The surface this nanobody covers on the bacterial ribonuclease P protein component combines arginine-bearing strands, an exposed tryptophan, the edges of helices and loops rich in glycine and proline.

The target's sequence: MTKTPLMLRAAKDFAALQHSDRSRSDRLLVARFVSNGLDRTRFGISTGRRVGGAVVRNRIRRRVREGLRALVPRFVPGWDVLLVVRPASSTASQAELAQALERLLHKGGALQGEGIPR

The starting nanobody: QVQLQESGGGLVQAGGSLRLSCAASGSISGLIFMDWDRQAPGKQRELVATIFSDGRIDYADSVKGRFTISRDNAKNTVYLQMNSLKPEDTAVYYCNAALRISRNRAKRYWGQGTQVTVSS

Folding the sequences together gives this model.
């Protein structure tokens, strides 16, 4: 059984998240949330040029997806979430990145379970 | 199983007020949050207001200062007080709730919606 996060693909879905009314952030990431009316939660990952070159940006996208995979059982359905990667993420450990994902998703209402993020 | 029923919608003139109710039947044990969304014709669904089980409250920027979400735990009911209504608030308003069903599973329940129409 695979635990793969669902990813956003359509340009209109990314555009919706640019006007999101719910946002949570920390040093590593910004998370934007839009209610999607579906029985599942989907993710987009955005990296800017300040994160690094193409190789660095592709690597951080893979690391973010890996961090999300660990959280799949705990997703609250019904969210489209845009994860905007901040430059500090390029030098963060995988543990730091995973903790940021967990904290921001919990604060935004997309993650259920224990762990009260600071 | 939880069922949600919205009420309180209708036609109101700009500047007026309405109070929406969302009554939950069944057990809401494991509640994570309840929120109001809205959707106008041809527009995307928009999150309006959320009340979390721990009491945290969140509002869309477009409604801050005009709308107030509240919860009556004894009645399992969430309210949306909408003041200073504008024509752009015209939409179908949907109540929904997120519940923890088991240790590793959550589910959302949606109401059928109530129409709010604000005339100029």
């Amino acid at each position: 059984m695979t635990k793969t996060p669902l990813m956003l693909r359509a340009a209109k879905d990314f555009a919706a998240l640019q006007h999101s009314d719910r946002s949570r952030s920390d040093r590593l990431l910004v998370a934007r949330f839009v209610s999607n009316g579906l029985d599942r939660t989907r993710f987009g990952i955005s990296t800017g040029r300040r994160v690094g070159g193409a190789v660095v940006r592709n690597r951080i996208r893979r690391r973010v997806r890996e961090g999300l995979r660990a959280l799949v059982p705990r997703f609250v359905p019904g969210w489209d979430v845009l994860l905007v990667v901040r430059p500090a993420s390029s030098t963060a450990s995988q543990a730091e990145l995973a903790q940021a994902l967990e904290r921001l998703l919990h604060k935004g209402g997309a993650l259920q379970g224990e762990g009260i993020p600071r | 199983q939880v069922q949600l029923q919205e009420s309180g919608g209708g036609l109101v003139q700009a500047g007026g007020s309405l109070r929406l109710s969302c009554a939950a039947s069944g057990s809401i044990s494991g509640l994570i949050f309840m929120d109001w969304d809205r959707q106008a014709p041809g527009k995307q669904r928009e999150l309006v207001a959320t009340i979390f089980s721990d009491g945290r409250i969140d509002y869309a920027d477009s409604v801050k200062g005009r709308f107030t979400i509240s919860r009556d735990n004894a009645k399992n009911t969430v309210y949306l007080q909408m003041n200073s209504l504008k024509p752009e608030d015209t939409a179908v308003y949907y109540c929904n709730a997120a519940l923890r069903i088991s240790r590793n599973r959550a589910k959302r329940y949606w109401g059928q919606g109530t129409q709010v129409t604000v005339s100029s």

All structures and outcomes here are computed, and none has been checked by experiment. Numbering runs sequentially along each chain and follows no antibody scheme. Each round mutates the template, meaning the best nanobody so far.

## Round 1

Binder Ile32 grazes target Val76 and Gln112, Phe52 rests on target Gly109, and Arg108 lies along target Val76 to Trp79, hydrogen-bonding to the backbone. What does I32L/F52I/R108S do?

Predicted binding is greatly reduced, with no reliable pose. Serine is probably too short to replace arginine, though any of the three mutations could contribute.

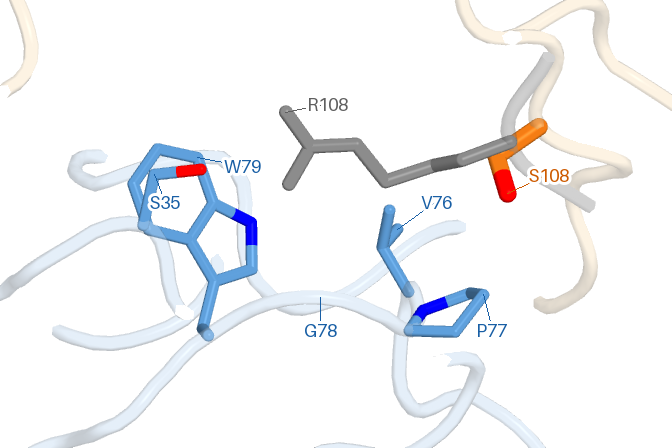
R108S overlaid on the template's pose, with the old side chain gray, the new one orange and target Ser35 and Val76 to Trp79 blue. Dashes in these pictures mark polar contacts in a single prediction; some don't hold up in repeat predictions, and the text doesn't count them.

## Round 2

Binder Asp58 forms salt bridges with target Arg22 and Arg24, while Arg108 bonds to the backbone of target Pro77 and Gly78. How does D58N/R108L fare?

It underperforms badly in silico and cannot be placed confidently. Asparagine lacks the charge and leucine the hydrogen-bonding side chain, so two anchors may be weakened together.

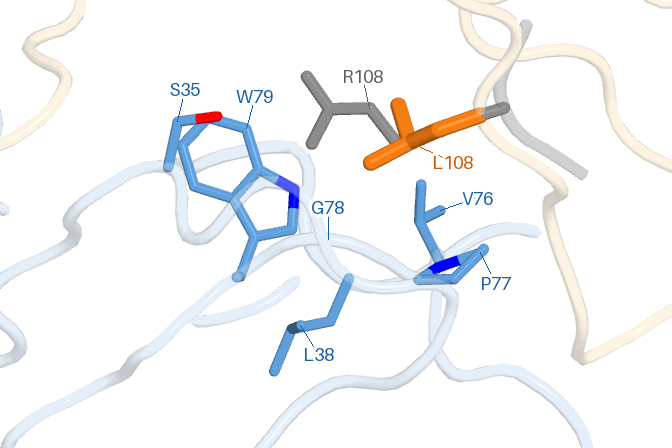
R108L overlaid near target Val76 to Trp79.

## Round 3

What happens with I32T/R56N/D58S, where Ile32 brushes target Val76, Arg56 bonds to the backbone of target Lys107, and Asp58 pairs with the target's arginines?

Predicted binding falls steeply, leaving the pose uncertain. Losing the aspartate's charge is again a plausible cause, but it is not isolated.

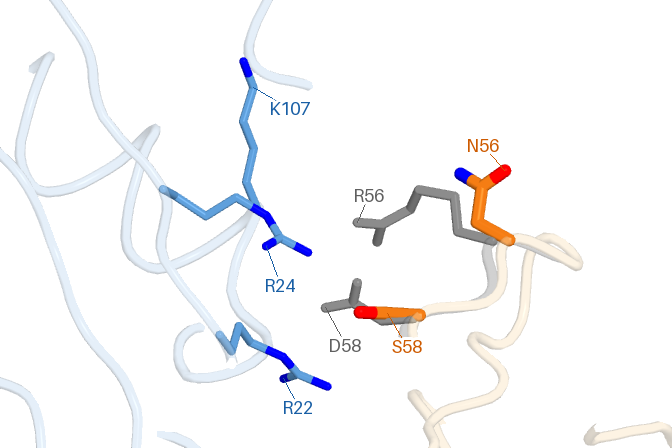
D58S/R56N overlaid near target Arg22, Arg24 and Lys107.

## Round 4

Binder Asp35 only just reaches target Trp79, and Phe52 covers target Gly109. Where does D35N/F52L leave the design?

It lands far below the template in silico, without a dependable pose. A flat ring may cover glycine better than branched leucine does, and the lost charge could also matter.

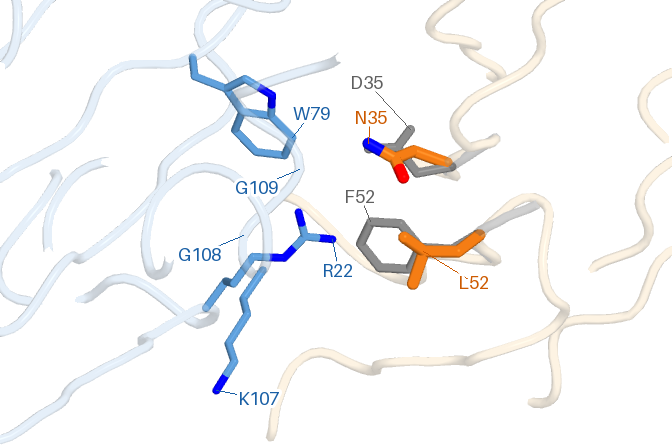
F52L/D35N overlaid near target Arg22, Trp79 and Gly109.

## Round 5

In the binder's CDR3 loop, Ala98 skims target Val76, Arg100 hydrogen-bonds to target Gln112, and Asn104 sits against target Pro73. What follows from A98V/R100Y/N104D?

Predicted binding is sharply reduced. No trustworthy pose emerges, so the contacts cannot say whether bulk or charge is responsible.

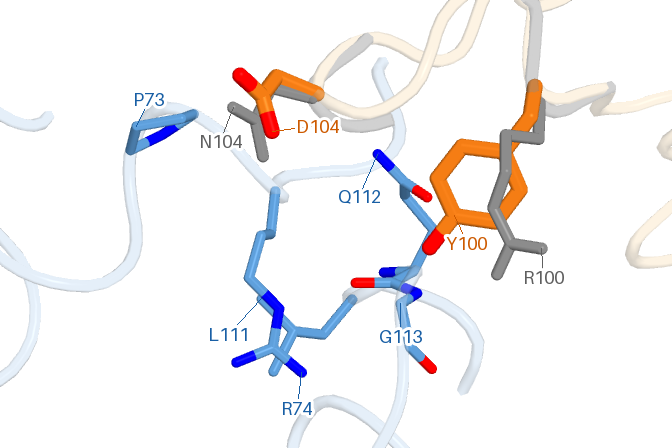
R100Y/N104D overlaid near target Pro73 and Gln112.

## Round 6

R100Y/R108H puts rings in place of the binder arginines that meet target Gln112 and Val76 to Trp79. How do they compare?

The variant strongly underperforms in silico, and its placement is unresolved. Rigid rings probably cannot reproduce the reach and hydrogen bonding of these flexible side chains.

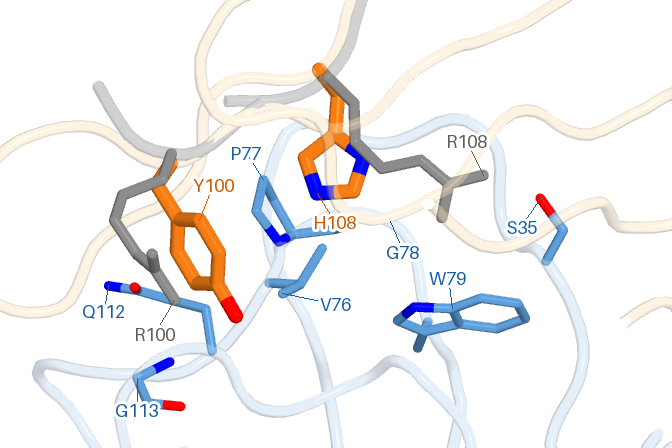
R108H/R100Y overlaid near target Pro77, Trp79 and Gln112.

## Round 7

Binder Ala106 and Arg108 both press on target Val76, with the arginine continuing to target Trp79. What is the effect of A106I/R108N?

Predicted binding is much reduced, with no clear pose. Isoleucine may crowd the target loop, while asparagine may fall short of its backbone.

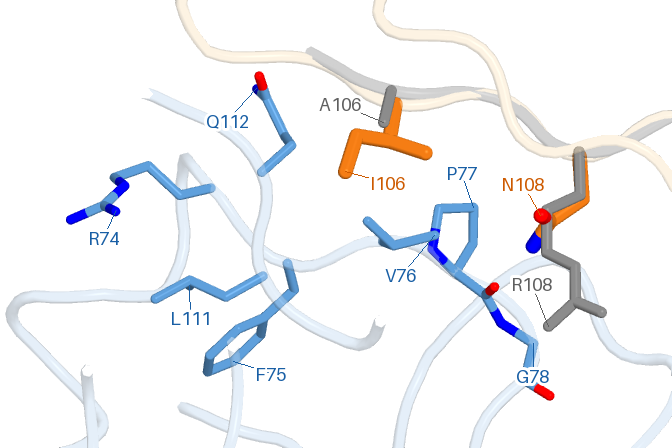
R108N/A106I overlaid near target Val76, Pro77 and Gly78.

## Round 8

What if I32Y/F52S adds a ring at binder Ile32, on the fringe of target Val76, and removes the one lying on target Gly109?

The design underperforms heavily in silico and has no convincing pose. Shrinking Phe52 is a recurring suspect, although never tested alone.

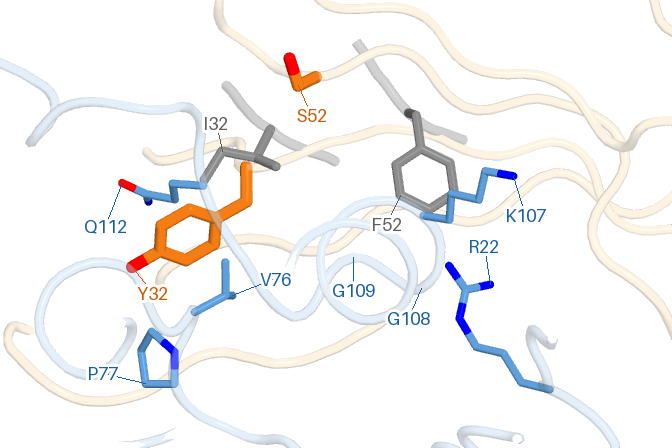
I32Y/F52S with target Val76, Gly109 and Gln112.

## Round 9

Binder Ser102 makes slight contact with target Gln112, as binder Lys107 does with target Pro77. What comes of S102T/K107I?

Predicted binding is improved, and both mutations enter the template. Thr102 makes a backbone hydrogen bond with target Gln112, while Ile107 still only grazes target Pro77. Both new residues branch close to the backbone and may steady CDR3, but their contributions cannot be separated.

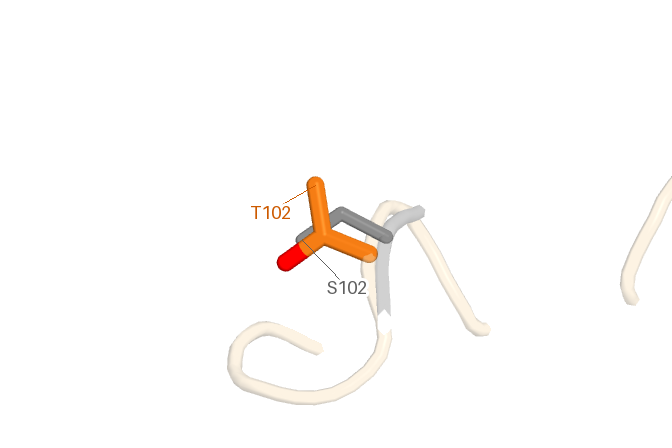
S102T, with no target residue near enough to draw.

## Round 10

Binder Asp58 pairs with target Arg22 and Arg24, and Ile107 skirts target Pro77. Which way does D58N/I107R move predicted binding?

It is greatly reduced, and the pose becomes unreliable. Removing an acid and adding a base probably suits this arginine-bearing surface poorly.

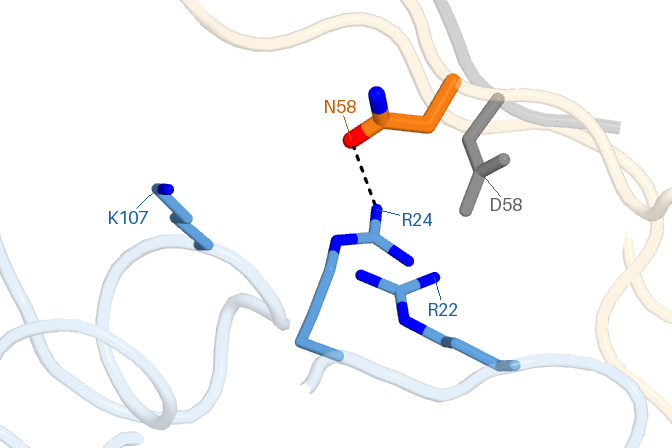
D58N with target Arg22, Arg24 and Lys107.

## Round 11

How does A98I/T102R perform, given that Ala98 lightly touches target Val76 and the backbone of Thr102 bonds to target Gln112?

It trails the template by a wide margin in silico, with no settled placement. The larger side chains might distort CDR3.

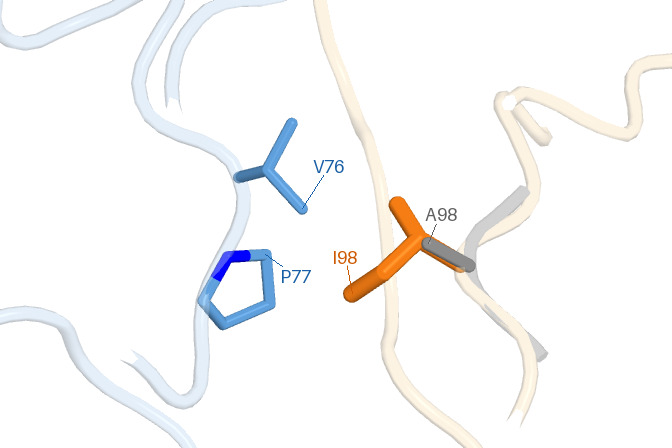
A98I overlaid near target Val76 and Pro77.

## Round 12

Binder Arg105 hardly meets target Pro73 and Gln112, whereas Ala106 nestles against target Val76. What does R105S/A106P bring?

It brings a large reduction in predicted binding and an uncertain pose. Proline restricts the backbone and removes an amide hydrogen, which could reshape the loop.

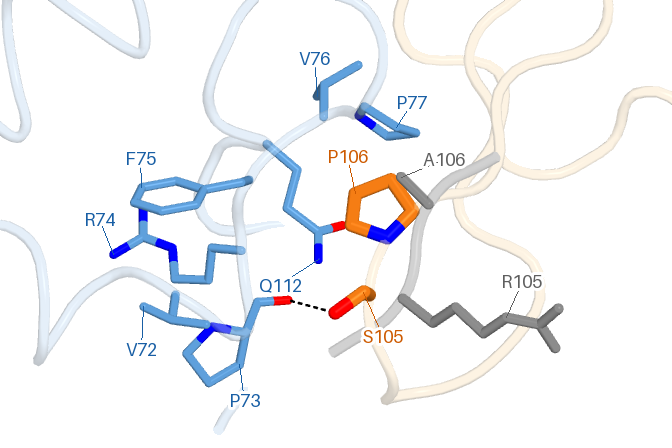
A106P/R105S with target Pro73, Val76 and Gln112.

## Round 13

Binder Asp58 bridges to the target's arginines, Arg100 bonds to target Gln112, and Asn104 leans on target Pro73. What about D58T/R100Y/N104R?

This variant underperforms severely in silico and lacks a credible pose. The lost salt bridges are one likely reason, although R100Y has also accompanied earlier drops.

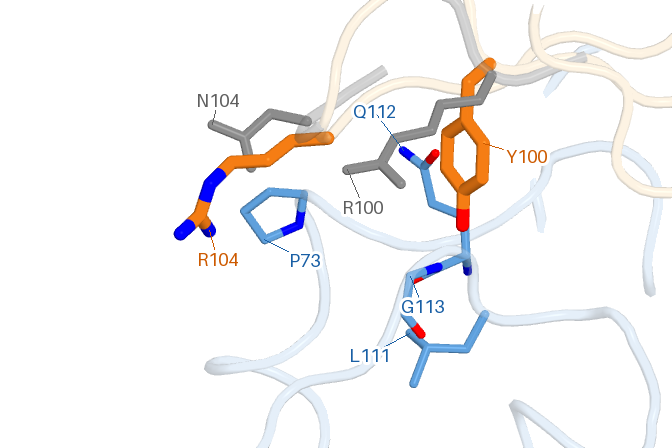
R100Y/N104R overlaid near target Pro73 and Gln112.

## Round 14

Binder Phe52 lies on target Gly109, Arg100 bonds to target Gln112, and Arg105 brushes target Pro73 and Gln112. How does the template respond to F52W/R100N/R105S?

The variant outperforms it in silico and becomes the new template. Trp52 spreads across target Arg22, Gly108 and Gly109. Asn100 keeps a hydrogen bond to target Gln112, and Ser105 adds one through its backbone.

Elsewhere, binder Asp61 gains a backbone bond to target Asp21, and binder Glu46 no longer sits near that like charge. Binder Phe33 loses its contact with target Val76, and binder Asp37 its bond to target Ser35.

The broader ring probably covers the glycines better, and smaller CDR3 residues may settle more easily around the glutamine, but no single mutation can claim the gain. Since R105S is tolerated here, proline looks the likelier problem in round 12.

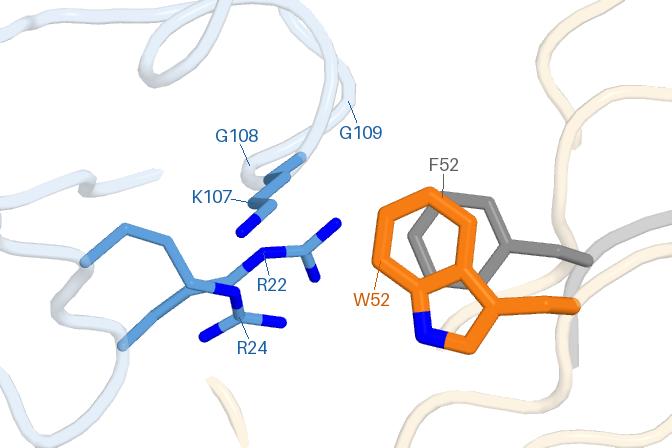
F52W with target Arg22, Gly108 and Gly109.

## Round 15

Binder Ala98 skims target Val76, Arg103 now forms a salt bridge with target Glu114, and Arg108 bonds to target Ser35, Pro77 and Gly78. What results from A98F/R103D/R108K?

Predicted binding is strongly reduced, and no pose is dependable. Aspartate may repel the glutamate, lysine offers fewer hydrogen bonds than arginine, and phenylalanine may not fit.

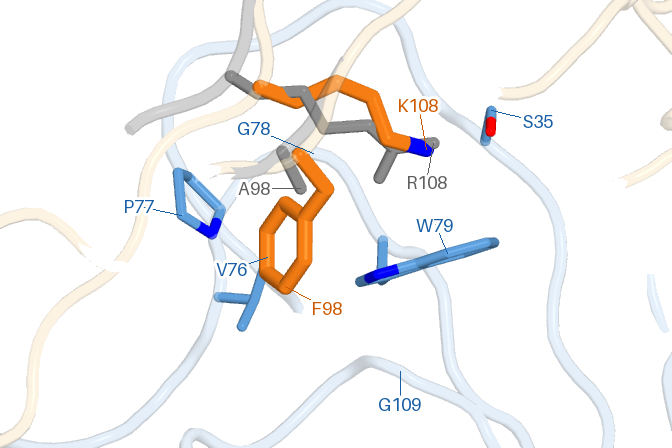
R108K/A98F overlaid near target Ser35 and Val76 to Trp79.

## Round 16

Binder Thr50 hydrogen-bonds to target Arg22, while Ala98 and Ile107 lightly touch target Val76 and Pro77, respectively. How does T50L/A98G/I107F turn out?

It underperforms markedly in silico, with its placement in doubt. Leucine lacks threonine's hydroxyl, which probably costs the bond, and glycine may loosen CDR3.

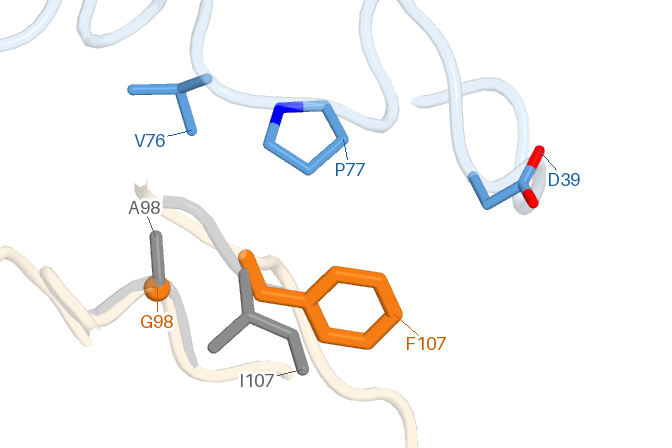
I107F/A98G overlaid near target Asp39, Val76 and Pro77.

## What the target wants

The best design comes from round 14 and carries F52W/R100N/S102T/R105S/K107I. It far outperforms the starting nanobody in silico, with a moderately confident predicted interface.

Its sequence: QVQLQESGGGLVQAGGSLRLSCAASGSISGLIFMDWDRQAPGKQRELVATIWSDGRIDYADSVKGRFTISRDNAKNTVYLQMNSLKPEDTAVYYCNAALNITRNSAIRYWGQGTQVTVSS

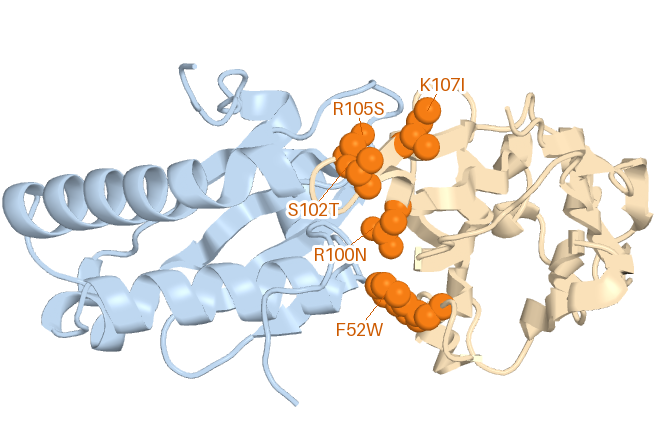
The final complex, with the target pale blue, the binder pale orange and the mutated side chains as orange spheres.

Around target Arg22 and Arg24, the predictions favor acids at binder positions 35 and 58, a hydroxyl at 50, and a broad aromatic at 52 that also covers target Gly108 and Gly109. Along target Val76 to Trp79, they favor the binder's hydrophobic Phe33 and Leu47, small Ala106, and Arg108 to reach the backbone. Near target Gln112, they favor compact polar residues at binder positions 100, 102 and 105, with Arg103 facing target Glu114.

Designs fare poorly in the predictions when they replace binder Arg108 or Ala98, neutralize Asp58, shrink position 52, or put tyrosine at 100 or isoleucine or proline at 106. Each of these changes comes with other mutations, so the case for avoiding any one of them remains an inference.